# Reading mutations at the interface of a nanobody and a Streptomyces regulator

The starting design is a 122-residue nanobody modelled against a transcriptional regulator from Streptomyces, or possibly one domain of it.

Target: MRGMPPDDTADLARYRAKYEQRLPARLEELTGPRDGAVELPLHVAWSGLRTFRLDQPRQRMGLYRTVLAEGLHDDLCAYLDHELLRAQWPILRTLVSPTVREVWESHFPQLHPTASGAPPHRDSKPGACDGR

Starting design: EVQLVESGGGVVQPGGSLRLSCAASGFTFSDHAFYWYRQAAGIERELIASILTDGDTSYVDSVKGRFTISRDNSENTMYLQMNSLRAEDTGLYYCASIDADISLDELPDPYWGQGTLVTVSS

Predicted complex (target, then binder):
Amino acid sequence: MRGMPPDDTADLARYRAKYEQRLPARLEELTGPRDGAVELPLHVAWSGLRTFRLDQPRQRMGLYRTVLAEGLHDDLCAYLDHELLRAQWPILRTLVSPTVREVWESHFPQLHPTASGAPPHRDSKPGACDGR
Amino acid sequence: EVQLVESGGGVVQPGGSLRLSCAASGFTFSDHAFYWYRQAAGIERELIASILTDGDTSYVDSVKGRFTISRDNSENTMYLQMNSLRAEDTGLYYCASIDADISLDELPDPYWGQGTLVTVSS
Repeated sequence: MRGMPPDDTADLARYRAKYEQRLPARLEELTGPRDGAVELPLHVAWSGLRTFRLDQPRQRMGLYRTVLAEGLHDDLCAYLDHELLRAQWPILRTLVSPTVREVWESHFPQLHPTASGAPPHRDSKPGACDGR
Repeated sequence: EVQLVESGGGVVQPGGSLRLSCAASGFTFSDHAFYWYRQAAGIERELIASILTDGDTSYVDSVKGRFTISRDNSENTMYLQMNSLRAEDTGLYYCASIDADISLDELPDPYWGQGTLVTVSS
């Protein structure tokens, strides 16, 4: 069975919920590496770019884009740092799908200093970054 | 060769208006998202406005309602209309862009202009 296109309200809600389930409970729980090299597992890096050097801004942005697009909850928690995510978000938000952008911005208002202030989603229930 | 060239900066009195332009070449304009950044003396460069490929715009609170970002794909130019200018708007204004239509097997590659100076003084 193939996935349905996200072109009606019920399908969009189900598609959005898929990405919401990946989120950490709080942005600050993202404590991934800030330096060195990162090698992504194949299920995240199926596109062929697997190793990223964090001291190179283009490679760091490529890592973050890839993990935001393809990573599951555990991948987000393992590979992203919340401070580096915030710093790169103005560009990253154009490189991810509209759904990924909307999900992250609606749950983490500190990500988007240029957006109109939607109320923080403090009562949102994404999973914690506990490794489980 | 990619180029972003800002123009339209100048000296203006408080309450005045300026329109900045960012002329782009060397890429398919409609595939790029565009940004305005500004840098006041002694302060880090800050994002102030963005416009995506679908026309979606965003602004920092300090310029919302006074500044309008727009794009003209037929002229390969992005604009910033600045109204009700204040002394704190003084700074060097930079255009930036990124190709929003790259695949995951390519690295993101942001481009920057060299800046245009805006001075708001009486």

All structures and outcomes here are computed, not measured in an experiment. Residues are numbered sequentially along each chain, without an antibody numbering scheme.

The nanobody's third binding loop, CDR3, lies along the target's helical stretch from Arg58 to Glu70 and also reaches Leu49, Ile91 and Leu95. CDR1, CDR2 and the framework gather around a second helical patch, at target Pro90, Ile91 and Thr94.

## I102Q and P108M

In CDR3, Ile102 rests against target Arg65, and Pro108 against target Met61, Gly62 and Leu95. Their backbones hydrogen-bond to target Arg65 and Arg58, respectively. Would I102Q with P108M be expected to disrupt binding?

Prediction: Yes, modelled binding is severely disrupted, and the starting design stays. No reliable pose emerges. Losing a hydrophobic contact or proline's rigidity could be responsible, but the two mutations cannot be separated.

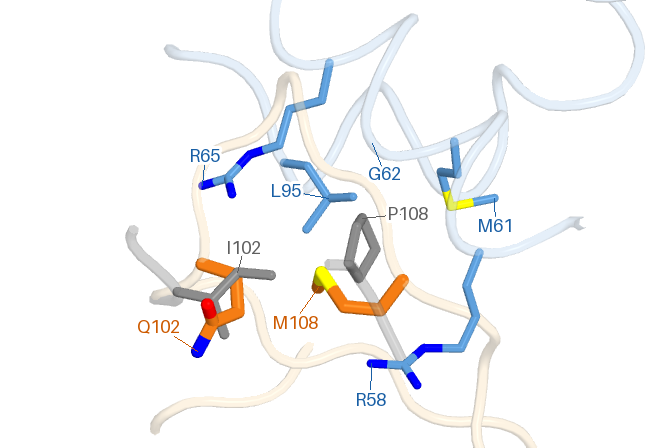
I102Q and P108M overlaid on the earlier pose, with old side chains gray, new ones orange, and target Arg58, Met61, Gly62, Arg65 and Leu95 blue. The close-ups each come from a single predicted structure, whose polar contacts are dashed; only those that persist from model to model count as bonds in the text.

## D56Y

Asp56 in CDR2 only grazes target Arg93. What does D56Y do to the computed strength of the complex?

Prediction: It weakens it greatly and is not kept. The nanobody's placement becomes uncertain. So light a contact hardly explains this, though a negative charge may matter near the arginine.

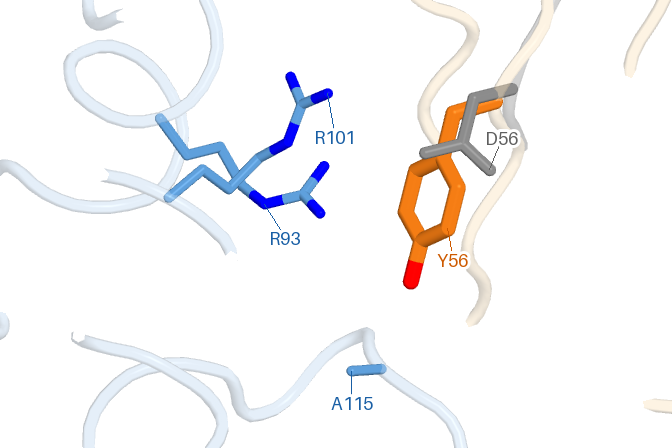
D56Y overlaid on the earlier pose, near target Arg93, Arg101 and Ala115.

## Y59Q

Tyr59 in CDR2 brushes target Pro113 and Thr114. Is modelled binding worse or better with Y59Q?

Prediction: Worse, so Tyr59 stays. The variant has no dependable pose, and the tyrosine's faint contacts leave the cause unclear.

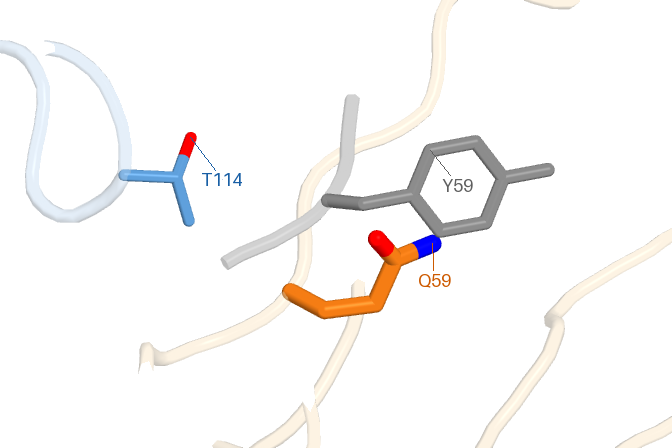
Y59Q beside target Thr114.

## Y35E

Tyr35 in CDR1 lies against target Pro90 and Ile91, hydrogen-bonding to Thr94 and the Pro90 backbone. Would Y35E be expected to disrupt binding?

Prediction: Yes, predicted binding falls sharply, and the starting design remains the best so far. No clear binding arrangement is found. Glutamate probably suits this largely nonpolar patch poorly, bringing a charge where a ring made contact.

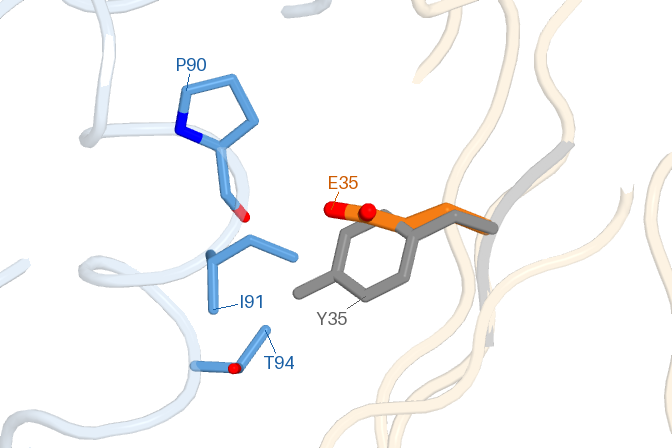
Y35E overlaid on the earlier pose, with target Pro90, Ile91 and Thr94.

## D105S

Asp105 in CDR3 makes glancing contact with target loop residues Ser47 and Leu49. What does D105S do to the modelled strength of the complex?

Prediction: It strengthens it, and D105S is carried forward. Serine touches the same residues just as lightly, while binder Leu104 loses contact with target Ala69. The contacts do not explain the gain, although a small neutral residue may be easier to accommodate beside a leucine.

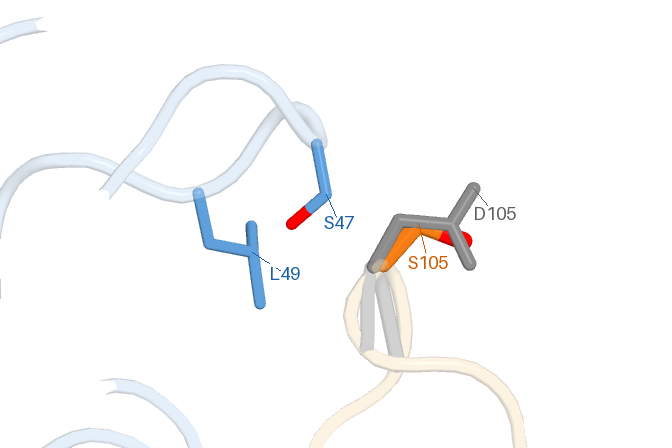
D105S beside target Ser47 and Leu49.

## Y35H and I102F

In the best design so far, binder Tyr35 contacts target Ile91 and hydrogen-bonds to Thr94. Binder Ile102 still meets target Arg65 through packing and a backbone hydrogen bond. Is predicted binding worse or better with Y35H and I102F?

Prediction: Much worse, and neither is kept. The complex cannot be modelled with confidence. Histidine may lack tyrosine's reach, or phenylalanine may crowd the loop, or both.

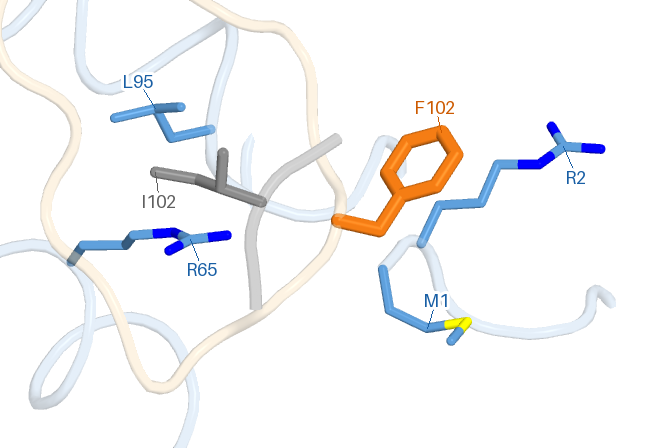
I102F overlaid on the earlier pose, with target residues including Arg65 and Leu95.

## Y35A and L107W

Binder Tyr35 spans target Ile91 and Thr94, while Leu107 in CDR3 nestles among target Leu49, Arg58 and Gln59. Would Y35A with L107W disrupt modelled binding?

Prediction: Yes, badly, and both are dropped. No trustworthy pose results. Alanine removes a ring and its hydroxyl, and tryptophan adds considerable bulk, so either could contribute.

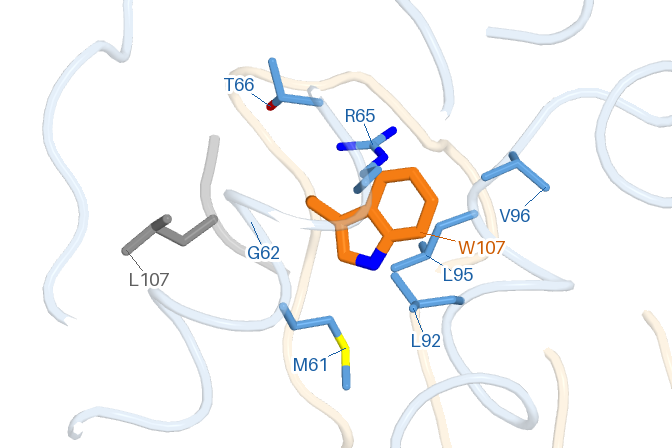
L107W overlaid on the earlier pose, with target residues including Met61, Gly62, Arg65 and Leu95.

## Y35V

Here binder Tyr35, the partner of target Ile91 and Thr94, changes alone to a small hydrophobic residue. What does Y35V do to the predicted strength of the complex?

Prediction: It weakens it substantially, so tyrosine stays. The pose is again uncertain. Hydrophobic character alone seems insufficient, since valine has neither the length nor the hydroxyl to replace tyrosine's hydrogen bond.

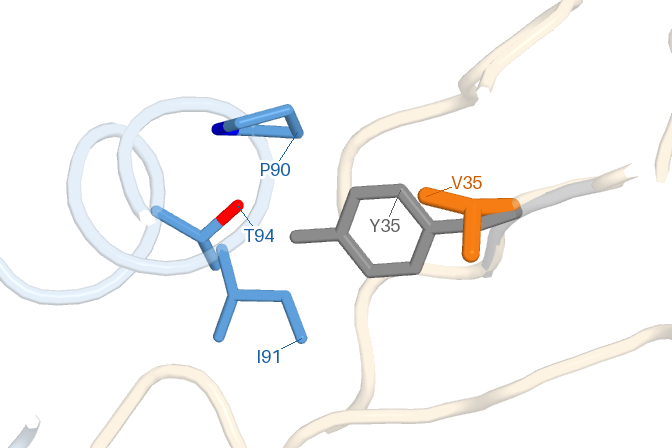
Y35V overlaid on the earlier pose, with target Pro90, Ile91 and Thr94.

## D101S and D109E

In CDR3, Asp101 has no consistent contact with the target, while Asp109 lies against target Arg58 and forms a salt bridge with it. Is computed binding worse or better with D101S and D109E?

Prediction: Much better, and both are carried forward. Glu109 still touches Arg58, but without the salt bridge. The backbone of binder Leu107 gains a hydrogen bond to that arginine, and binder Pro108 loses contact with target Gly62. The loop may settle more favorably, but neither mutation can be credited alone.

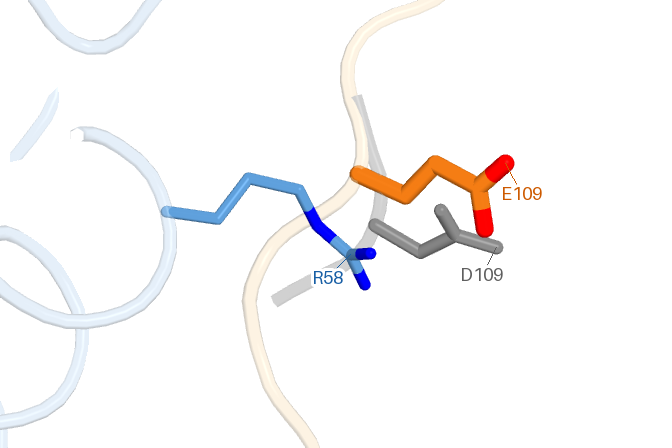
D109E beside target Arg58.

## Y35T

Binder Tyr35 now presses against both target Ile91 and Thr94, keeping its hydrogen bond to the latter. Would Y35T, which retains a hydroxyl, be expected to disrupt binding?

Prediction: Yes, the computed loss is large, and tyrosine is retained. Thr35 only skims target Ile91, and the hydrogen bond is gone. Its hydroxyl probably sits too close to the backbone to reach.

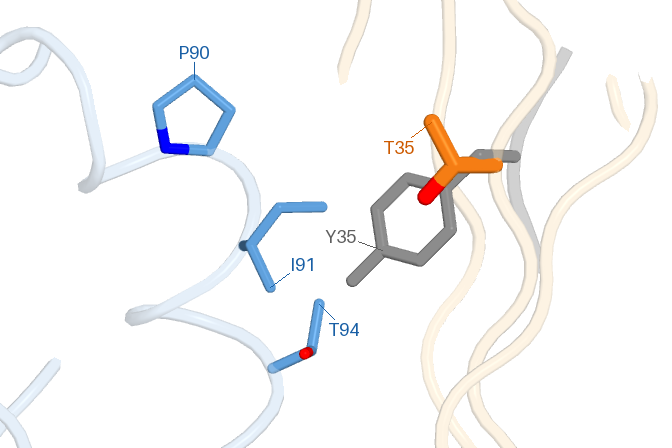
Y35T with target Pro90, Ile91 and Thr94.

## L107H

Binder Leu107 contacts target Leu49, Arg58 and Gln59, with its backbone hydrogen-bonded to Arg58. What does L107H do to the modelled strength of the complex?

Prediction: It weakens it markedly and is discarded. Histidine keeps those neighbors and adds target Phe52, but loses the hydrogen bond. Binder Tyr35, Pro108 and Pro110 pick up target Pro90, Gly62 and Ile91, respectively, while binder Leu104 leaves target Glu70. A polar ring may shift the loop in a way that extra contacts cannot offset.

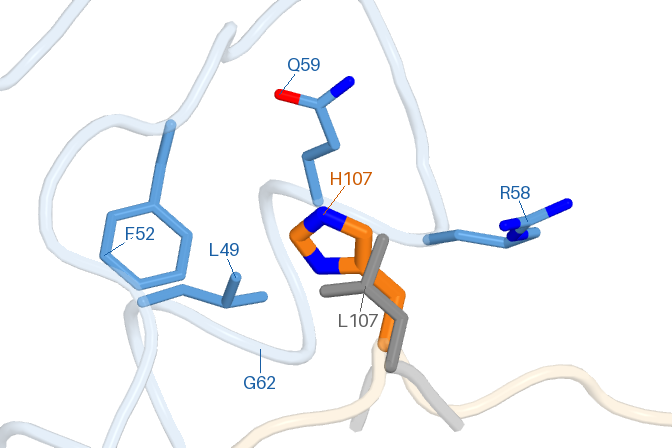
L107H among target Leu49, Phe52, Arg58, Gln59 and Gly62.

## D56Y alongside D101S, D105S and D109E

In the best design so far, binder Asp56 forms a salt bridge with target Arg93. Is predicted binding worse or better with D56Y in this setting?

Prediction: Far worse, so Asp56 stays. No convincing pose is found. Tyrosine cannot replace the charge pairing, which supports the idea that this part of the target favors an acid.

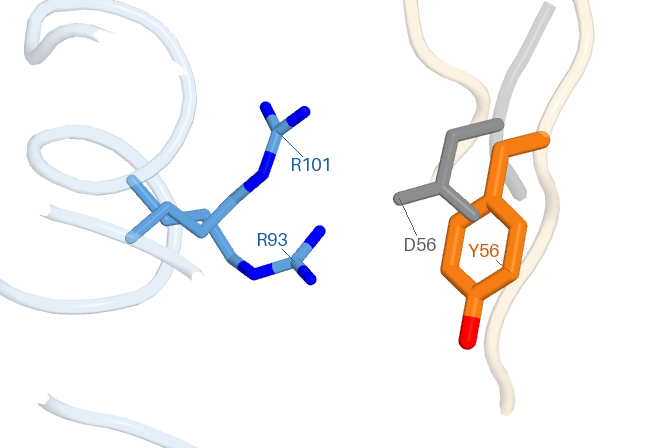
D56Y near target Arg93 and Arg101.

## L52S

Leu52 in CDR2 leans on target Thr94 and Arg101. Would L52S be expected to disrupt binding?

Prediction: No, it greatly enhances modelled binding and is carried forward. Serine keeps the Thr94 contact and gives up Arg101, which now meets binder Asp56 in a salt bridge. Binder Ser58 also gains contact with target Arg93. The smaller side chain probably makes room for the opposite charges to pair.

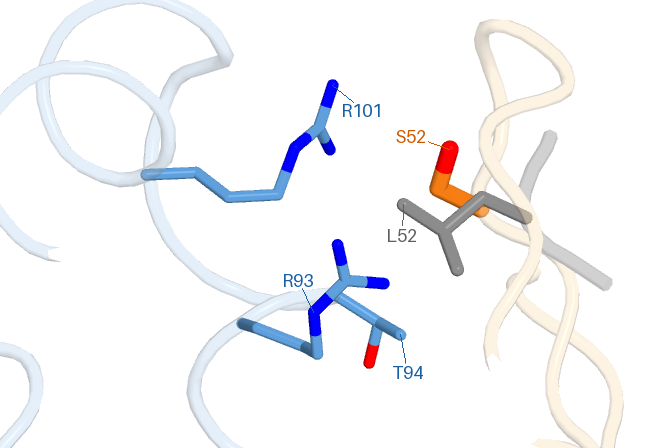
L52S with target Arg93, Thr94 and Arg101.

## S58V and S103T

Ser58 in CDR2 sits against target Arg93 and Pro113, and Ser103 in CDR3 just reaches target Arg65. What do S58V and S103T do to the computed strength of the complex?

Prediction: Nothing notable, and both serines stay. Val58 keeps the same partners, the Thr103 backbone hydrogen-bonds to Arg65, and binder Ile102 gains packing against that arginine. Slightly larger, branched side chains appear tolerated, at least together.

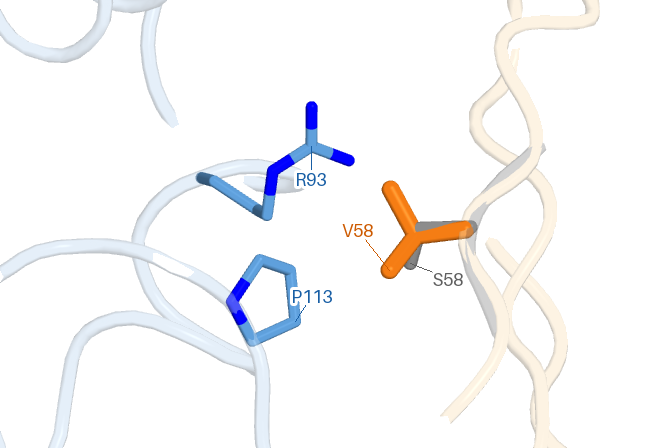
S58V beside target Arg93 and Pro113, with the earlier binder overlaid on the new pose.

## T57E and P110W

Thr57 in CDR2 lightly touches target Arg93, and Pro110 in CDR3 rests on target Arg58. Is modelled binding worse or better with T57E and P110W?

Prediction: Neither; it is about the same, and the pair is not adopted. Glu57 remains marginal, forming no salt bridge, while Trp110 keeps Arg58 and adds target Met61 and Ile91. There seems to be room for the ring, though the two mutations could have offsetting effects.

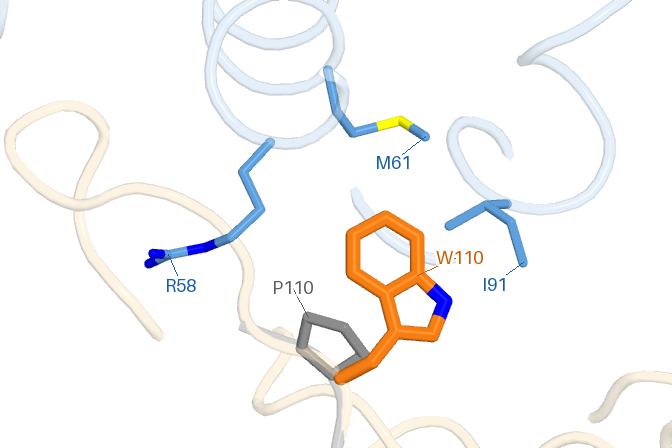
P110W with target Arg58, Met61 and Ile91.

## S52W

Binder Ser52 sits against target Thr94. Would S52W be expected to disrupt binding?

Prediction: Yes, predicted binding drops steeply, and serine stays. The variant cannot be placed reliably. Tryptophan probably crowds a site where even leucine seems too large.

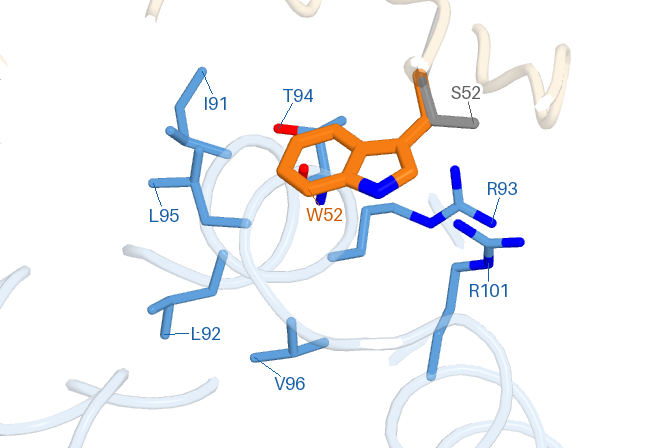
S52W overlaid on the earlier pose, with target residues including Arg93, Thr94 and Arg101.

## S52T

Threonine adds just a methyl group to binder Ser52, beside target Thr94. What does S52T do to the predicted strength of the complex?

Prediction: Nothing notable, so serine is kept. Thr52 holds the Thr94 contact, and binder Leu104 gains a backbone-to-backbone hydrogen bond with target Leu49. Either small polar residue apparently fits.

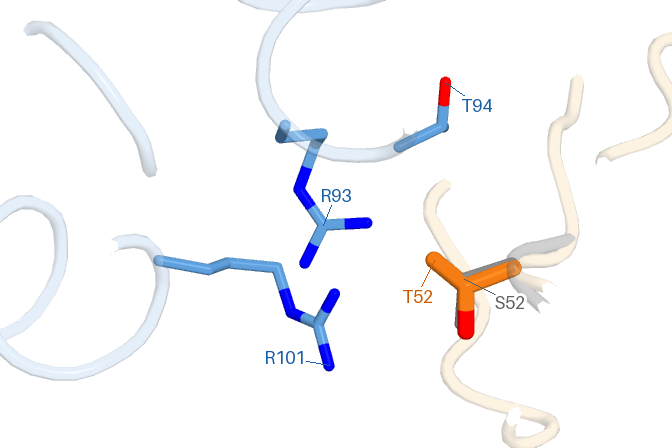
S52T with target Arg93, Thr94 and Arg101.

## What this target wants from a binder

The best design overall carries L52S, D101S, D105S and D109E, and is predicted to bind far better than the starting design, with a confidently modelled interface.

Final design: EVQLVESGGGVVQPGGSLRLSCAASGFTFSDHAFYWYRQAAGIERELIASISTDGDTSYVDSVKGRFTISRDNSENTMYLQMNSLRAEDTGLYYCASIDASISLSELPEPYWGQGTLVTVSS

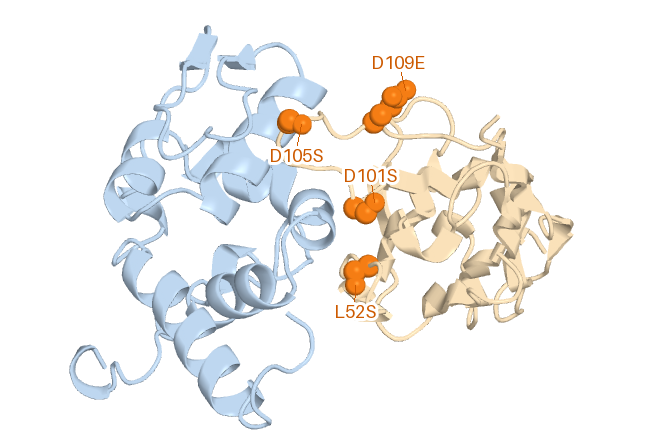
The final complex, with the target pale blue, the binder pale orange and side chains that differ from the start shown as orange spheres.

At target Ile91 and Thr94, the predictions favor binder Tyr35, whose ring provides packing and whose hydroxyl reaches a hydrogen-bond partner. Glutamate, valine and threonine each fare much worse there, as do the pairs containing histidine or alanine.

Near target Arg93 and Arg101, they favor acidic CDR2 residues with a small neighbor. Binder Asp56 pairs with both arginines and Asp54 with Arg101, while serine or threonine at position 52 seems to leave the necessary room. Leucine or tryptophan at 52 and tyrosine at 56 are disfavored.

Along target Arg58 to Glu70, the favored CDR3 packs with nonpolar Leu104, Leu107 and Pro108. Its backbone hydrogen-bonds to target Arg65 through Ala100 and Ile102, and to target Arg58 through Leu107 and Pro108. The predictions also prefer binder Ser105, and Ser101 together with Glu109. They argue against histidine at 107 and, less directly, against replacing Ile102 or Pro108, which change only in paired mutations. Binder positions 57, 58, 103 and 110 tolerate the pairs tried, but added contacts alone do not ensure stronger predicted binding.